# Editing a minibinder against a DUF6998 domain protein

A phenylalanine in a helix, among leucine, valine and isoleucine side chains, was the landmark of this site. The target was a DUF6998 domain-containing protein from Atopobiaceae, and the binder was an 84-residue helical miniprotein. All structures and binding effects here came from computer prediction, not laboratory measurement.

Target sequence: MYELTGRLEKMYPGRHFTPDGHLVGSIGEVFAAERYGISLFRADYETHDGKAPDGRLVQIKATQRRAIAISSEPDYLLVLSIDDRGQLAEVYNGPGRPAWQLVSGRKRPKTGQYQVSLARLRRLNEDVLPEERIPPVA

Starting binder: HFHFNFLESSSLSSGLQERLRRIFQEFYEEAQEVMKEFPGNEEMRELLKQFKEAMKRGDFKEQLRLFVKFNRALREAEKKAANQ

Modelled complex:
């Protein structure tokens, strides 16, 4: 017998019962554009979500949960958390390779999506040099 | 590292304001459909009512706060239903 969540999805085809999936990401993109001056790409054209003012290609992740998923090594990674009061916080702002190296040694998941905890990303962020960060525009 | 709340800034560009308005309008429409599956959930109903009021006055900070709270309440409602 299917779980209730699975039943709801079958009753309402095309509706996602993880409602913060795509809209949380969209909020993260607005924040990134505003705070860092990132020019956003159209969603269907790039592995990266946008370009910083200095030309760095950026993948943007935002979540209300405790982990994010990555499927490949981005040039640059920006990870944002949204807390229970609706405040966004920078979790990781740095080169993509160190974050990718946290998971690239694992067996590839069937989904191709590697989970990385925010706690690990926060710790990794402490090692990012100031000149490696995308600076805020204001 | 530091926390910050960008929605308290008056410098949000008109283009980003419009984009954020559209995101929250889409959420409101989706949430109304979700309420059909949880018609007796008073917490979710009250949150959505407050969200509509925040939309009317253009209060993005409150809209974001209520968006987060509603998503959490929905996850709890789904979990409760799955355990019955």
């Amino acid at each position: 017998m299917y779980e209730l969540t699975g039943r709801l999805e079958k009753m309402y085809p095309g509706r996602h019962f993880t409602p913060d999936g795509h809209l949380v990401g969209s909020i993260g993109e607005v924040f990134a554009a505003e705070r860092y001056g990132i020019s956003l790409f159209r969603a269907d054209y790039e592995t990266h979500d946008g370009k910083a003012p200095d030309g760095r290609l950026v993948q943007i992740k935002a979540t209300q949960r405790r982990a994010i998923a990555i499927s490949s090594e981005p040039d640059y990674l920006l990870v944002l958390s949204i807390d229970d009061r609706g405040q966004l916080a920078e979790v990781y702002n740095g080169p993509g390779r160190p974050a990718w190296q946290l998971v690239s040694g694992r067996k590839r998941p069937k989904t191709g999506q590697y989970q990385v905890s925010l706690a690990r990303l926060r710790r990794l962020n402490e090692d990012v040099l100031p000149e490696e960060r995308i600076p805020p525009v204001a | 590292h530091f926390h910050f709340n960008f929605l308290e800034s008056s410098s949000l560009s008109s283009g980003l304001q419009e984009r954020l308005r559209r995101i929250f309008q889409e959420f409101y429409e989706e949430a109304q459909e979700v309420m059909k599956e949880f018609p007796g959930n008073e917490e979710m109903r009250e949150l959505l009512k407050q969200f509509k009021e925040a939309m009317k006055r253009g209060d993005f900070k409150e809209q974001l706060r209520l968006f987060v709270k509603f998503n959490r309440a929905l996850r709890e409602a789904e979990k409760k239903a799955a355990n019955q």

In the starting model, the binder's N-terminal loop lay against target Phe31 and the strand carrying Leu88. Its first helix ran along target residues from His22 to Glu34, while its third reached target Val24, Gln64 and Asp84. A script chose the edits, all in the binder, and each round was compared with the best design so far, called the baseline.

## Round 1

The change was Leu20→Met/Phe67→Gln, and the predicted hold on the target was far looser. Binder Phe67 had covered target Leu23, Val24 and Ile27, whereas glutamine kept only Leu23. Met20 added target Ile27 to its Val30 contact, but the binder shifted and lost its backbone hydrogen bond to target Leu88. A polar amide probably suited this greasy patch poorly, though either edit could have contributed. The starting design remained the baseline.

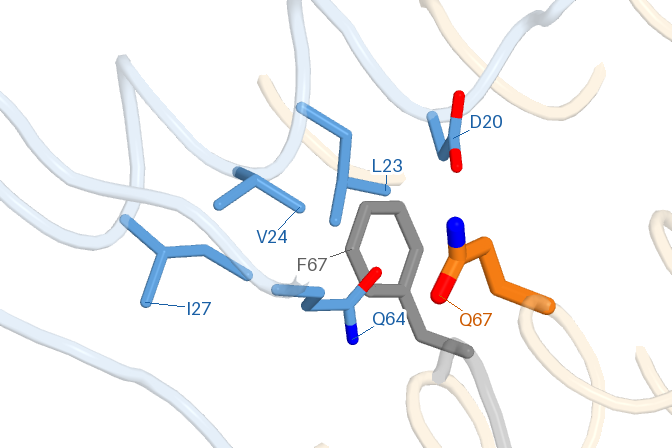
Phe67→Gln near target Leu23, Val24 and Ile27, with the old side chain gray, the new one orange and target residues blue. Dashes in these pictures mark polar contacts in a single prediction; the text follows the consensus of the predictions, so the two can differ.

## Round 2

Introducing Lys69→Arg/Leu74→Gln gave an improvement in predicted binding. Binder residue 69 only grazed target Asp84 before and after, and Gln74 gave up the leucine's contact with target Pro19. Binder Leu20 also came off target Val30, so the contacts offered no clear explanation for the gain. Both edits entered the baseline.

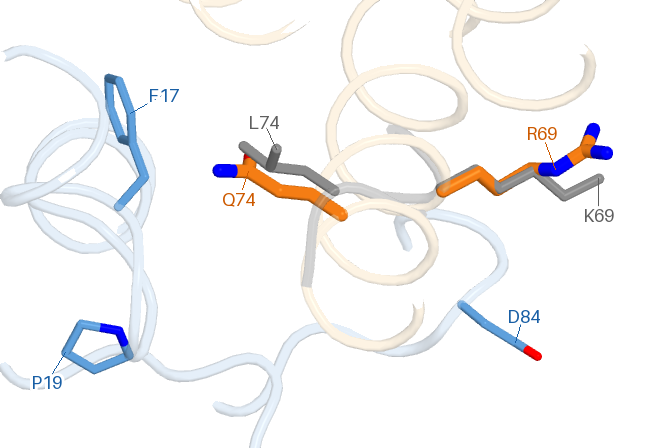
Leu74→Gln and Lys69→Arg with target Phe17, Pro19 and Asp84.

## Round 3

With Phe4→Leu/Leu20→Ala/Phe27→His/Phe67→Met engineered in, the binder was modelled as a tighter partner. Leu4 rested on target Leu88, where the phenylalanine had met Phe31. Met67 retained target Leu23 and Val24 but not Ile27, while Ala20 and His27 stayed marginal. The binder repositioned, bringing its Leu12 onto target Val30 and Phe31.

Set beside round 1, this suggested that position 67 needed nonpolar character more than a ring. All four edits were carried forward, none with individual credit.

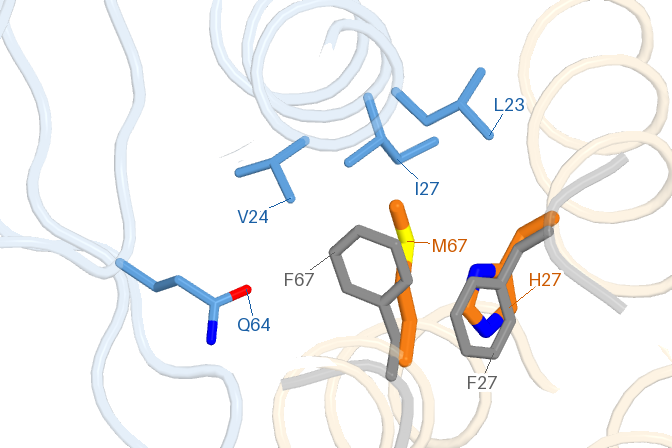
Phe67→Met and Phe27→His with target Leu23, Val24 and Ile27.

## Round 4

The His3→Gly/Gly58→Asp pair left predicted affinity about where it was. Both positions lay in binder loops and had no persistent target contact before or after, which probably explained the indifference. Neither edit was kept.

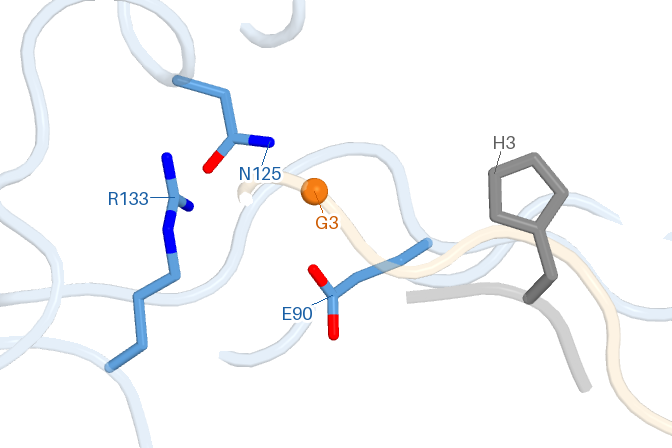
His3→Gly near target Glu90, Asn125 and Arg133, with the old binder laid onto the new pose.

## Round 5

Next came Phe2→Tyr/Ile23→Tyr, and the computed grip was much weaker. Binder Phe2 had leaned on target Arg35 and Tyr36, and binder Ile23 had nestled against target Leu23, Ser26 and Ile27. The variant could not be placed reliably, so its contacts were unknown. A bulky phenol might have crowded the meeting point of the two helices, but that was only an inference. The baseline stood.

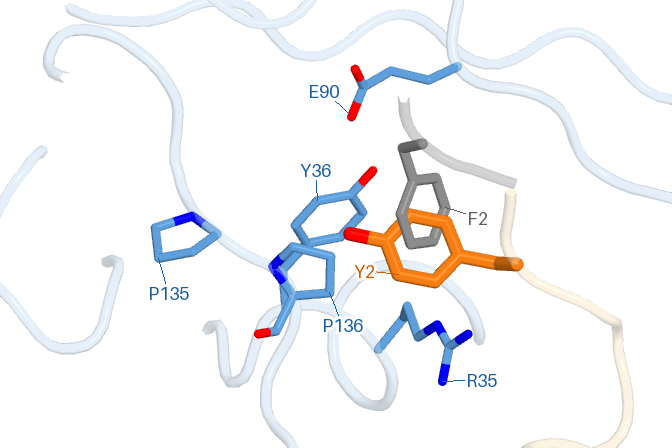
Phe2→Tyr near target Arg35, Tyr36 and Glu90, with the variant laid onto the earlier pose.

## Round 6

Asn5→Glu/Phe6→Tyr/Ser11→Leu/Arg19→Phe brought a steep decline in predicted binding. Binder Phe6 had touched target Leu88, and binder Arg19 had lain against target Leu40; positions 5 and 11 had made little contact. The model found no trustworthy arrangement for the variant. A hydroxyl in nonpolar surroundings, or a rigid ring replacing flexible arginine, could have been responsible. The set was dropped.

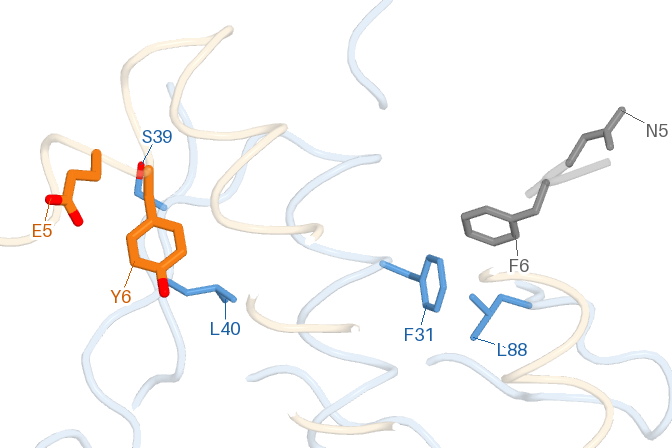
Phe6→Tyr and Asn5→Glu with target Phe31, Leu40 and Leu88, the variant laid onto the earlier pose.

## Round 7

Given Leu7→Pro/Glu46→Arg, the target was predicted to find the binder a tighter partner. Binder Leu7 had merely brushed target Gln87, but proline settled against target Phe31 and Glu34. Binder Leu4 made a backbone hydrogen bond with target Leu88, and binder Phe6 gained target Ile27 and Val30, although binder Leu12 and Leu64 left Phe31.

Proline restricts the backbone and may have held the loop in a useful shape. Arg46 had no steady target contact, but an indirect contribution could not be excluded. Both edits joined the baseline.

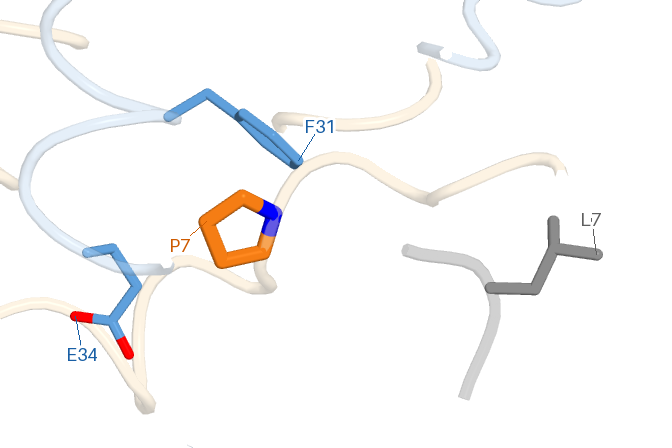
Leu7→Pro beside target Phe31 and Glu34, with the old binder laid onto the new pose.

## Round 8

Val68→Ile/Ala81→Leu compromised predicted affinity. Binder Val68 had packed against target Gln64 and Ile82, with a backbone hydrogen bond to Gln64. Isoleucine touched target Val24, Gln64 and Asp84 but lost that bond and Ile82. Binder Arg69 also lost a hydrogen bond to the target's Asp84 backbone. With Leu81 away from the interface, the extra methyl at 68 seemed the likelier culprit. Both edits were discarded.

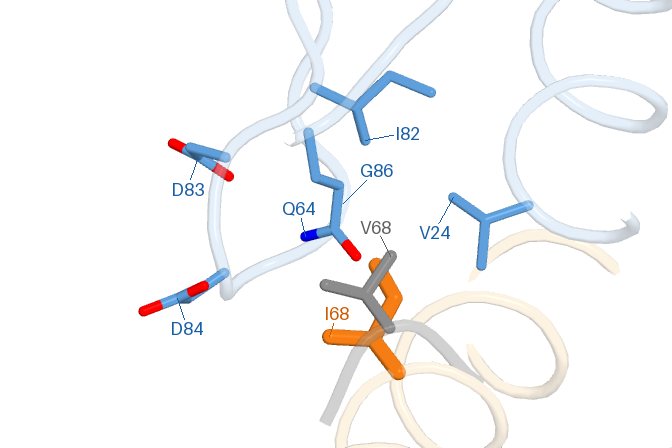
Val68→Ile among target Val24, Gln64, Ile82 and Asp84.

## Round 9

The edits were Leu64→Trp/Arg75→Lys, and the modelled hold was looser. Tryptophan kept the leucine's contacts with target Ile82 and Gly86, added Val24, Ile27 and Leu88, and hydrogen-bonded to the Gly86 backbone. However, Lys75 no longer reached target Arg65, binder Phe6 left target Val30, and the bond from binder Arg69 disappeared. The large indole may have gained contacts at its neighbours' expense. The baseline was unchanged.

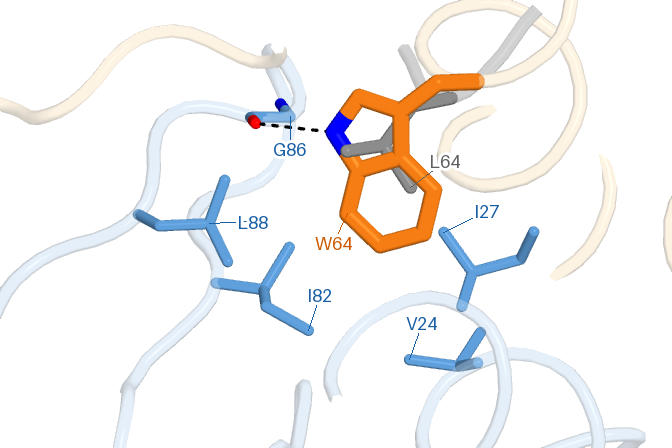
Leu64→Trp among target Val24, Ile27, Ile82, Gly86 and Leu88.

## Round 10

Introducing Asn5→Leu/Phe38→Asp/Asn71→Arg/Arg75→Gly lowered predicted binding. Binder Asn71 had hydrogen-bonded to target Gln64, whereas arginine only skimmed that area. Gly75 removed a like-charge pairing with target Arg65 but also the packing against it, and glycine tends to destabilize helices. Positions 5 and 38 had little or no target contact. Binder Arg72 gained a bond to the target's Gln64 backbone, while binder Arg69 again lost its own. No single cause stood out, and nothing was retained.

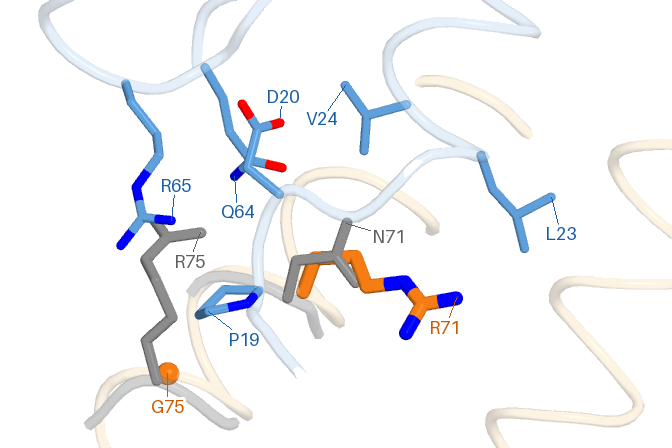
Asn71→Arg and Arg75→Gly near target Pro19, Gln64 and Arg65.

## Round 11

With Ala20→Leu/Arg65→Gln built in, the binder was predicted to be a looser partner. Restored Leu20 packed on target Val30, but binder Phe6 lost that same residue, hinting at competition for space. Gln65 largely gave up the arginine's packing against target Arg85, and binder Leu64 and Arg69 lost their holds on target Ile82 and Asp84. New contacts from binder Leu4 apparently did not compensate, and the baseline stayed.

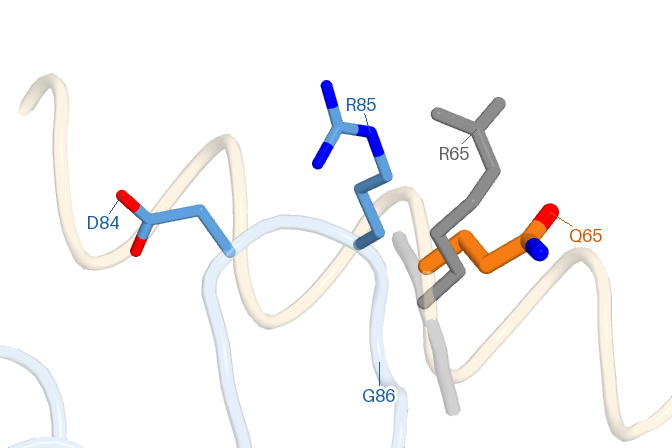
Arg65→Gln beside target Asp84, Arg85 and Gly86.

## Round 12

Phe6→Leu/Ser11→Asn/Ile23→Asn/Arg75→His sharply reduced computed affinity. Binder Phe6 had spanned target Ile27, Val30 and Phe31, while leucine met Phe31 and Leu88 instead. Asn23 kept target Ile27 but let go of Leu23 and Ser26. His75 lost target Arg65, and position 11 stayed peripheral. Thinner nonpolar coverage of the target helix was a plausible cause. The variant was set aside.

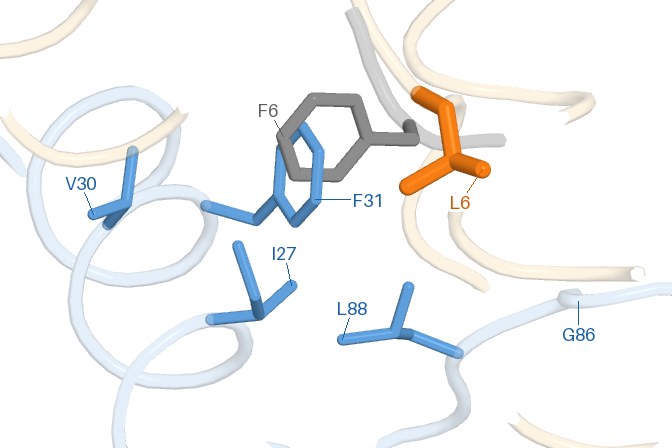
Phe6→Leu with target Ile27, Val30, Phe31 and Leu88.

## Round 13

The change was Phe2→Tyr/Leu16→Phe/Val68→Leu/Glu78→Lys, and the predicted hold loosened greatly. Tyr2 gained a backbone hydrogen bond with target Glu90, Phe16 traded target Ala33 for Phe31, and Lys78 stayed clear. Leu68, like isoleucine earlier, lost target Ile82 and the bond to Gln64. The whole binder moved, pulling its Phe6 off target Ile27. Larger side chains at 16 and 68 may have spoiled the fit, and none of the edits was adopted.

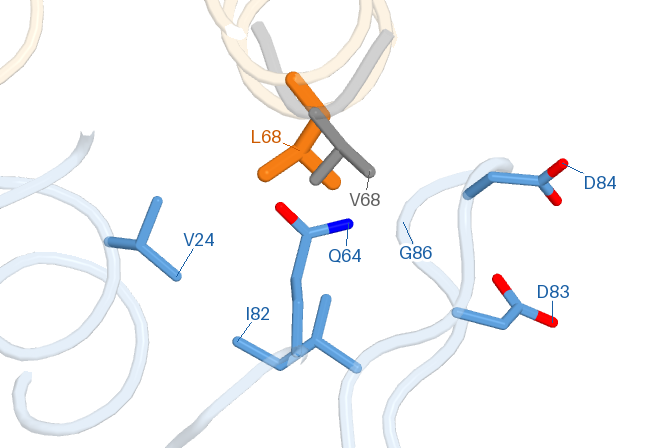
Val68→Leu among target Val24, Gln64, Ile82 and Asp84.

## Round 14

Ser11→Lys/Arg72→Lys produced no real shift in predicted binding. Lys72 preserved the salt bridge to target Asp84, though not arginine's packing against it, so positive charge appeared to be enough. Binder position 11 still only grazed target Glu34. The baseline was retained.

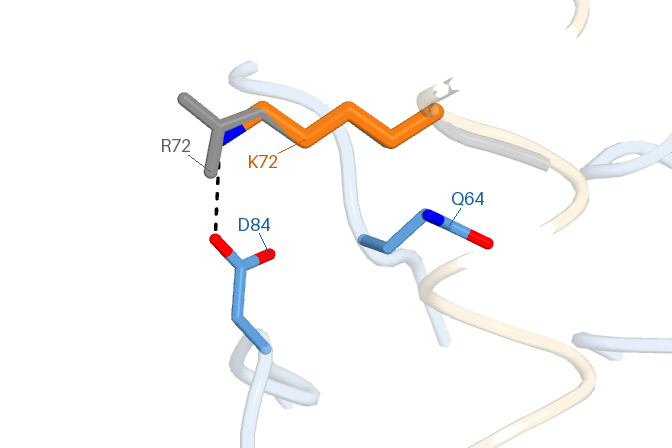
Arg72→Lys near target Gln64 and Asp84.

## Round 15

Carrying Ser11→Leu/Glu33→Met, the binder was expected to be a weaker partner. Neither position made substantial target contact before or after. Yet the binder shifted, with its Phe6 leaving target Ile27 and Val30 as its Leu12 and Leu64 returned to target Phe31. This reversed part of the round 7 rearrangement, for reasons the local contacts did not reveal. The edits were not kept.

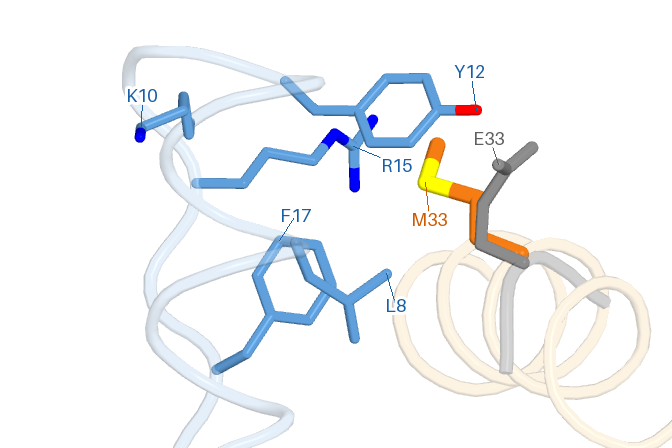
Glu33→Met with target Tyr12, Arg15 and Phe17.

## Round 16

Ser11→Glu/Glu37→Arg/Arg72→Lys/Gln74→Leu left modelled affinity essentially intact. Arg37 gained packing and a hydrogen bond with target His16, and Lys72 again paired with target Asp84. Glu11 remained at the fringe, and Leu74 found no lasting partner. Position 11 had now tolerated either charge, while the new edge contact brought no net benefit. The baseline did not change.

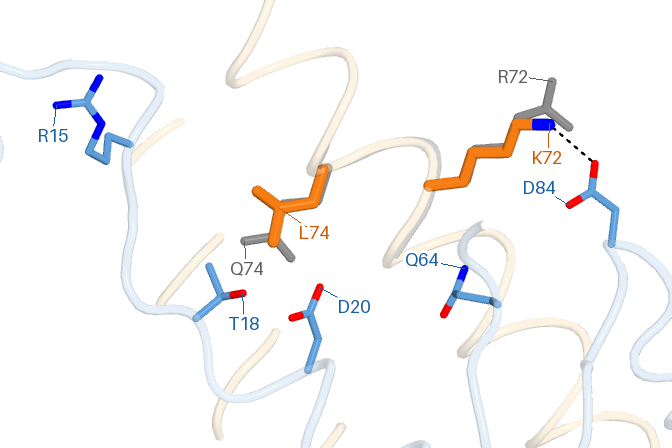
Arg72→Lys and Gln74→Leu with target Thr18, Asp20, Gln64 and Asp84.

## Round 17

The edits were Phe6→Tyr/Pro7→Leu/Arg19→Trp/Arg69→Lys, and the predicted grip was far weaker. Binder Phe6 and Pro7 had covered the area around target Phe31, binder Arg19 had packed on target Val30 and Leu40, and binder Arg69 had bonded to the target's Asp84 backbone. No dependable complex emerged. As in round 6, Tyr6 came with an aromatic at 19, so their effects could not be separated. All four were dropped.

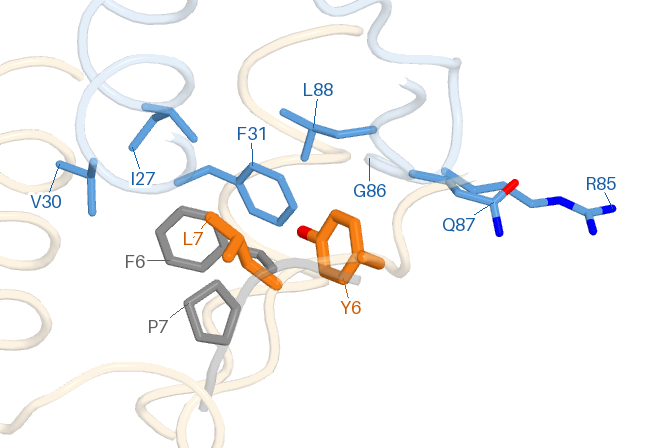
Phe6→Tyr and Pro7→Leu near target Ile27, Val30 and Phe31, with the variant laid onto the earlier pose.

## Round 18

Introducing Leu4→Ile/Phe6→Ile/Leu16→Tyr/Lys36→Glu caused a large drop in predicted binding. Ile4 kept its backbone bond to target Leu88 but left Phe31, and Ile6 abandoned target Ile27 and Val30, as leucine had. Tyr16 added target Leu40 and a hydrogen bond to the target's Ile38 backbone, while Glu36 made no steady contact. Those gains at the rim seemingly could not offset poorer central packing, and the baseline held.

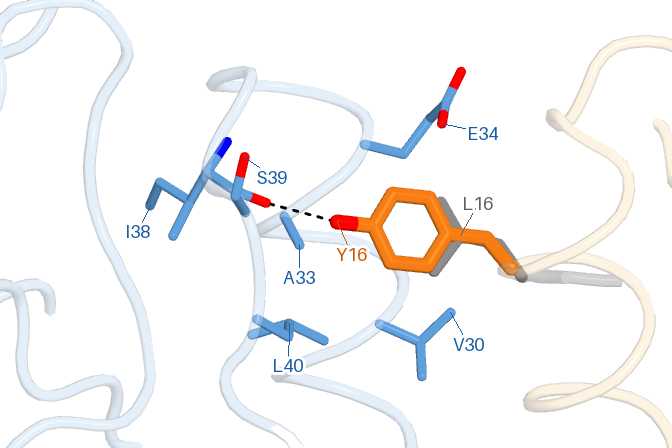
Leu16→Tyr among target Val30, Ala33, Glu34, Ile38 and Leu40.

## The best design

The round 7 design finished on top, with a confidently modelled interface and far better predicted binding than the start. It carried Phe4→Leu/Leu7→Pro/Leu20→Ala/Phe27→His/Glu46→Arg/Phe67→Met/Lys69→Arg/Leu74→Gln.

Final binder: HFHLNFPESSSLSSGLQERARRIFQEHYEEAQEVMKEFPGNEEMRRLLKQFKEAMKRGDFKEQLRLMVRFNRAQREAEKKAANQ

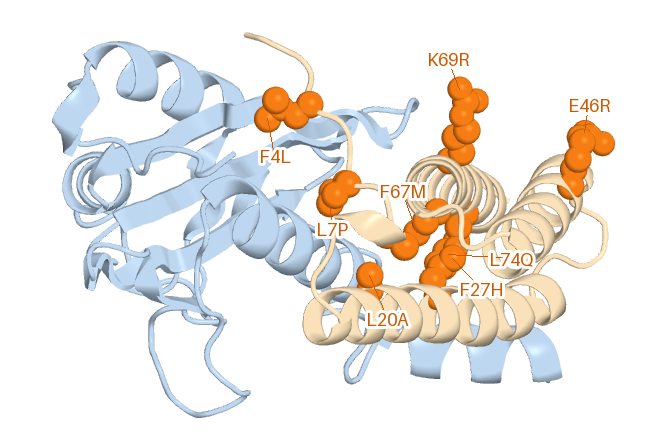
The final complex, with the target pale blue, the binder pale orange and side chains that differ from the start as orange spheres.

## What this target wants from a binder

The predictions favored close nonpolar coverage of target Leu23, Val24, Ile27, Val30 and Phe31. In the binder loop, that meant Leu4 pairing its backbone with target Leu88, followed by Phe6 and Pro7. On the helices it meant moderately sized hydrophobic side chains (Leu16, Ile23, Leu64 and Met67), with small ones at Ala20 and Val68.

At the polar edge, the models favored binder Asn71 and the Val68 backbone bonding to target Gln64, Arg69 reaching the target's Asp84 backbone, and arginine or lysine at 72 for the salt bridge. Binder Arg65 and Arg75 faced target arginines, yet every variant replacing either fared worse.

The predictions argued against replacing binder Phe6, putting aromatics at 16, 19 or 23, using polar amides at 23 or 67, and enlarging 20, 64 or 68. Because edits always came in groups, these were patterns and not isolated effects. Extra contacts repeatedly failed to improve predicted binding when the existing fit was disturbed.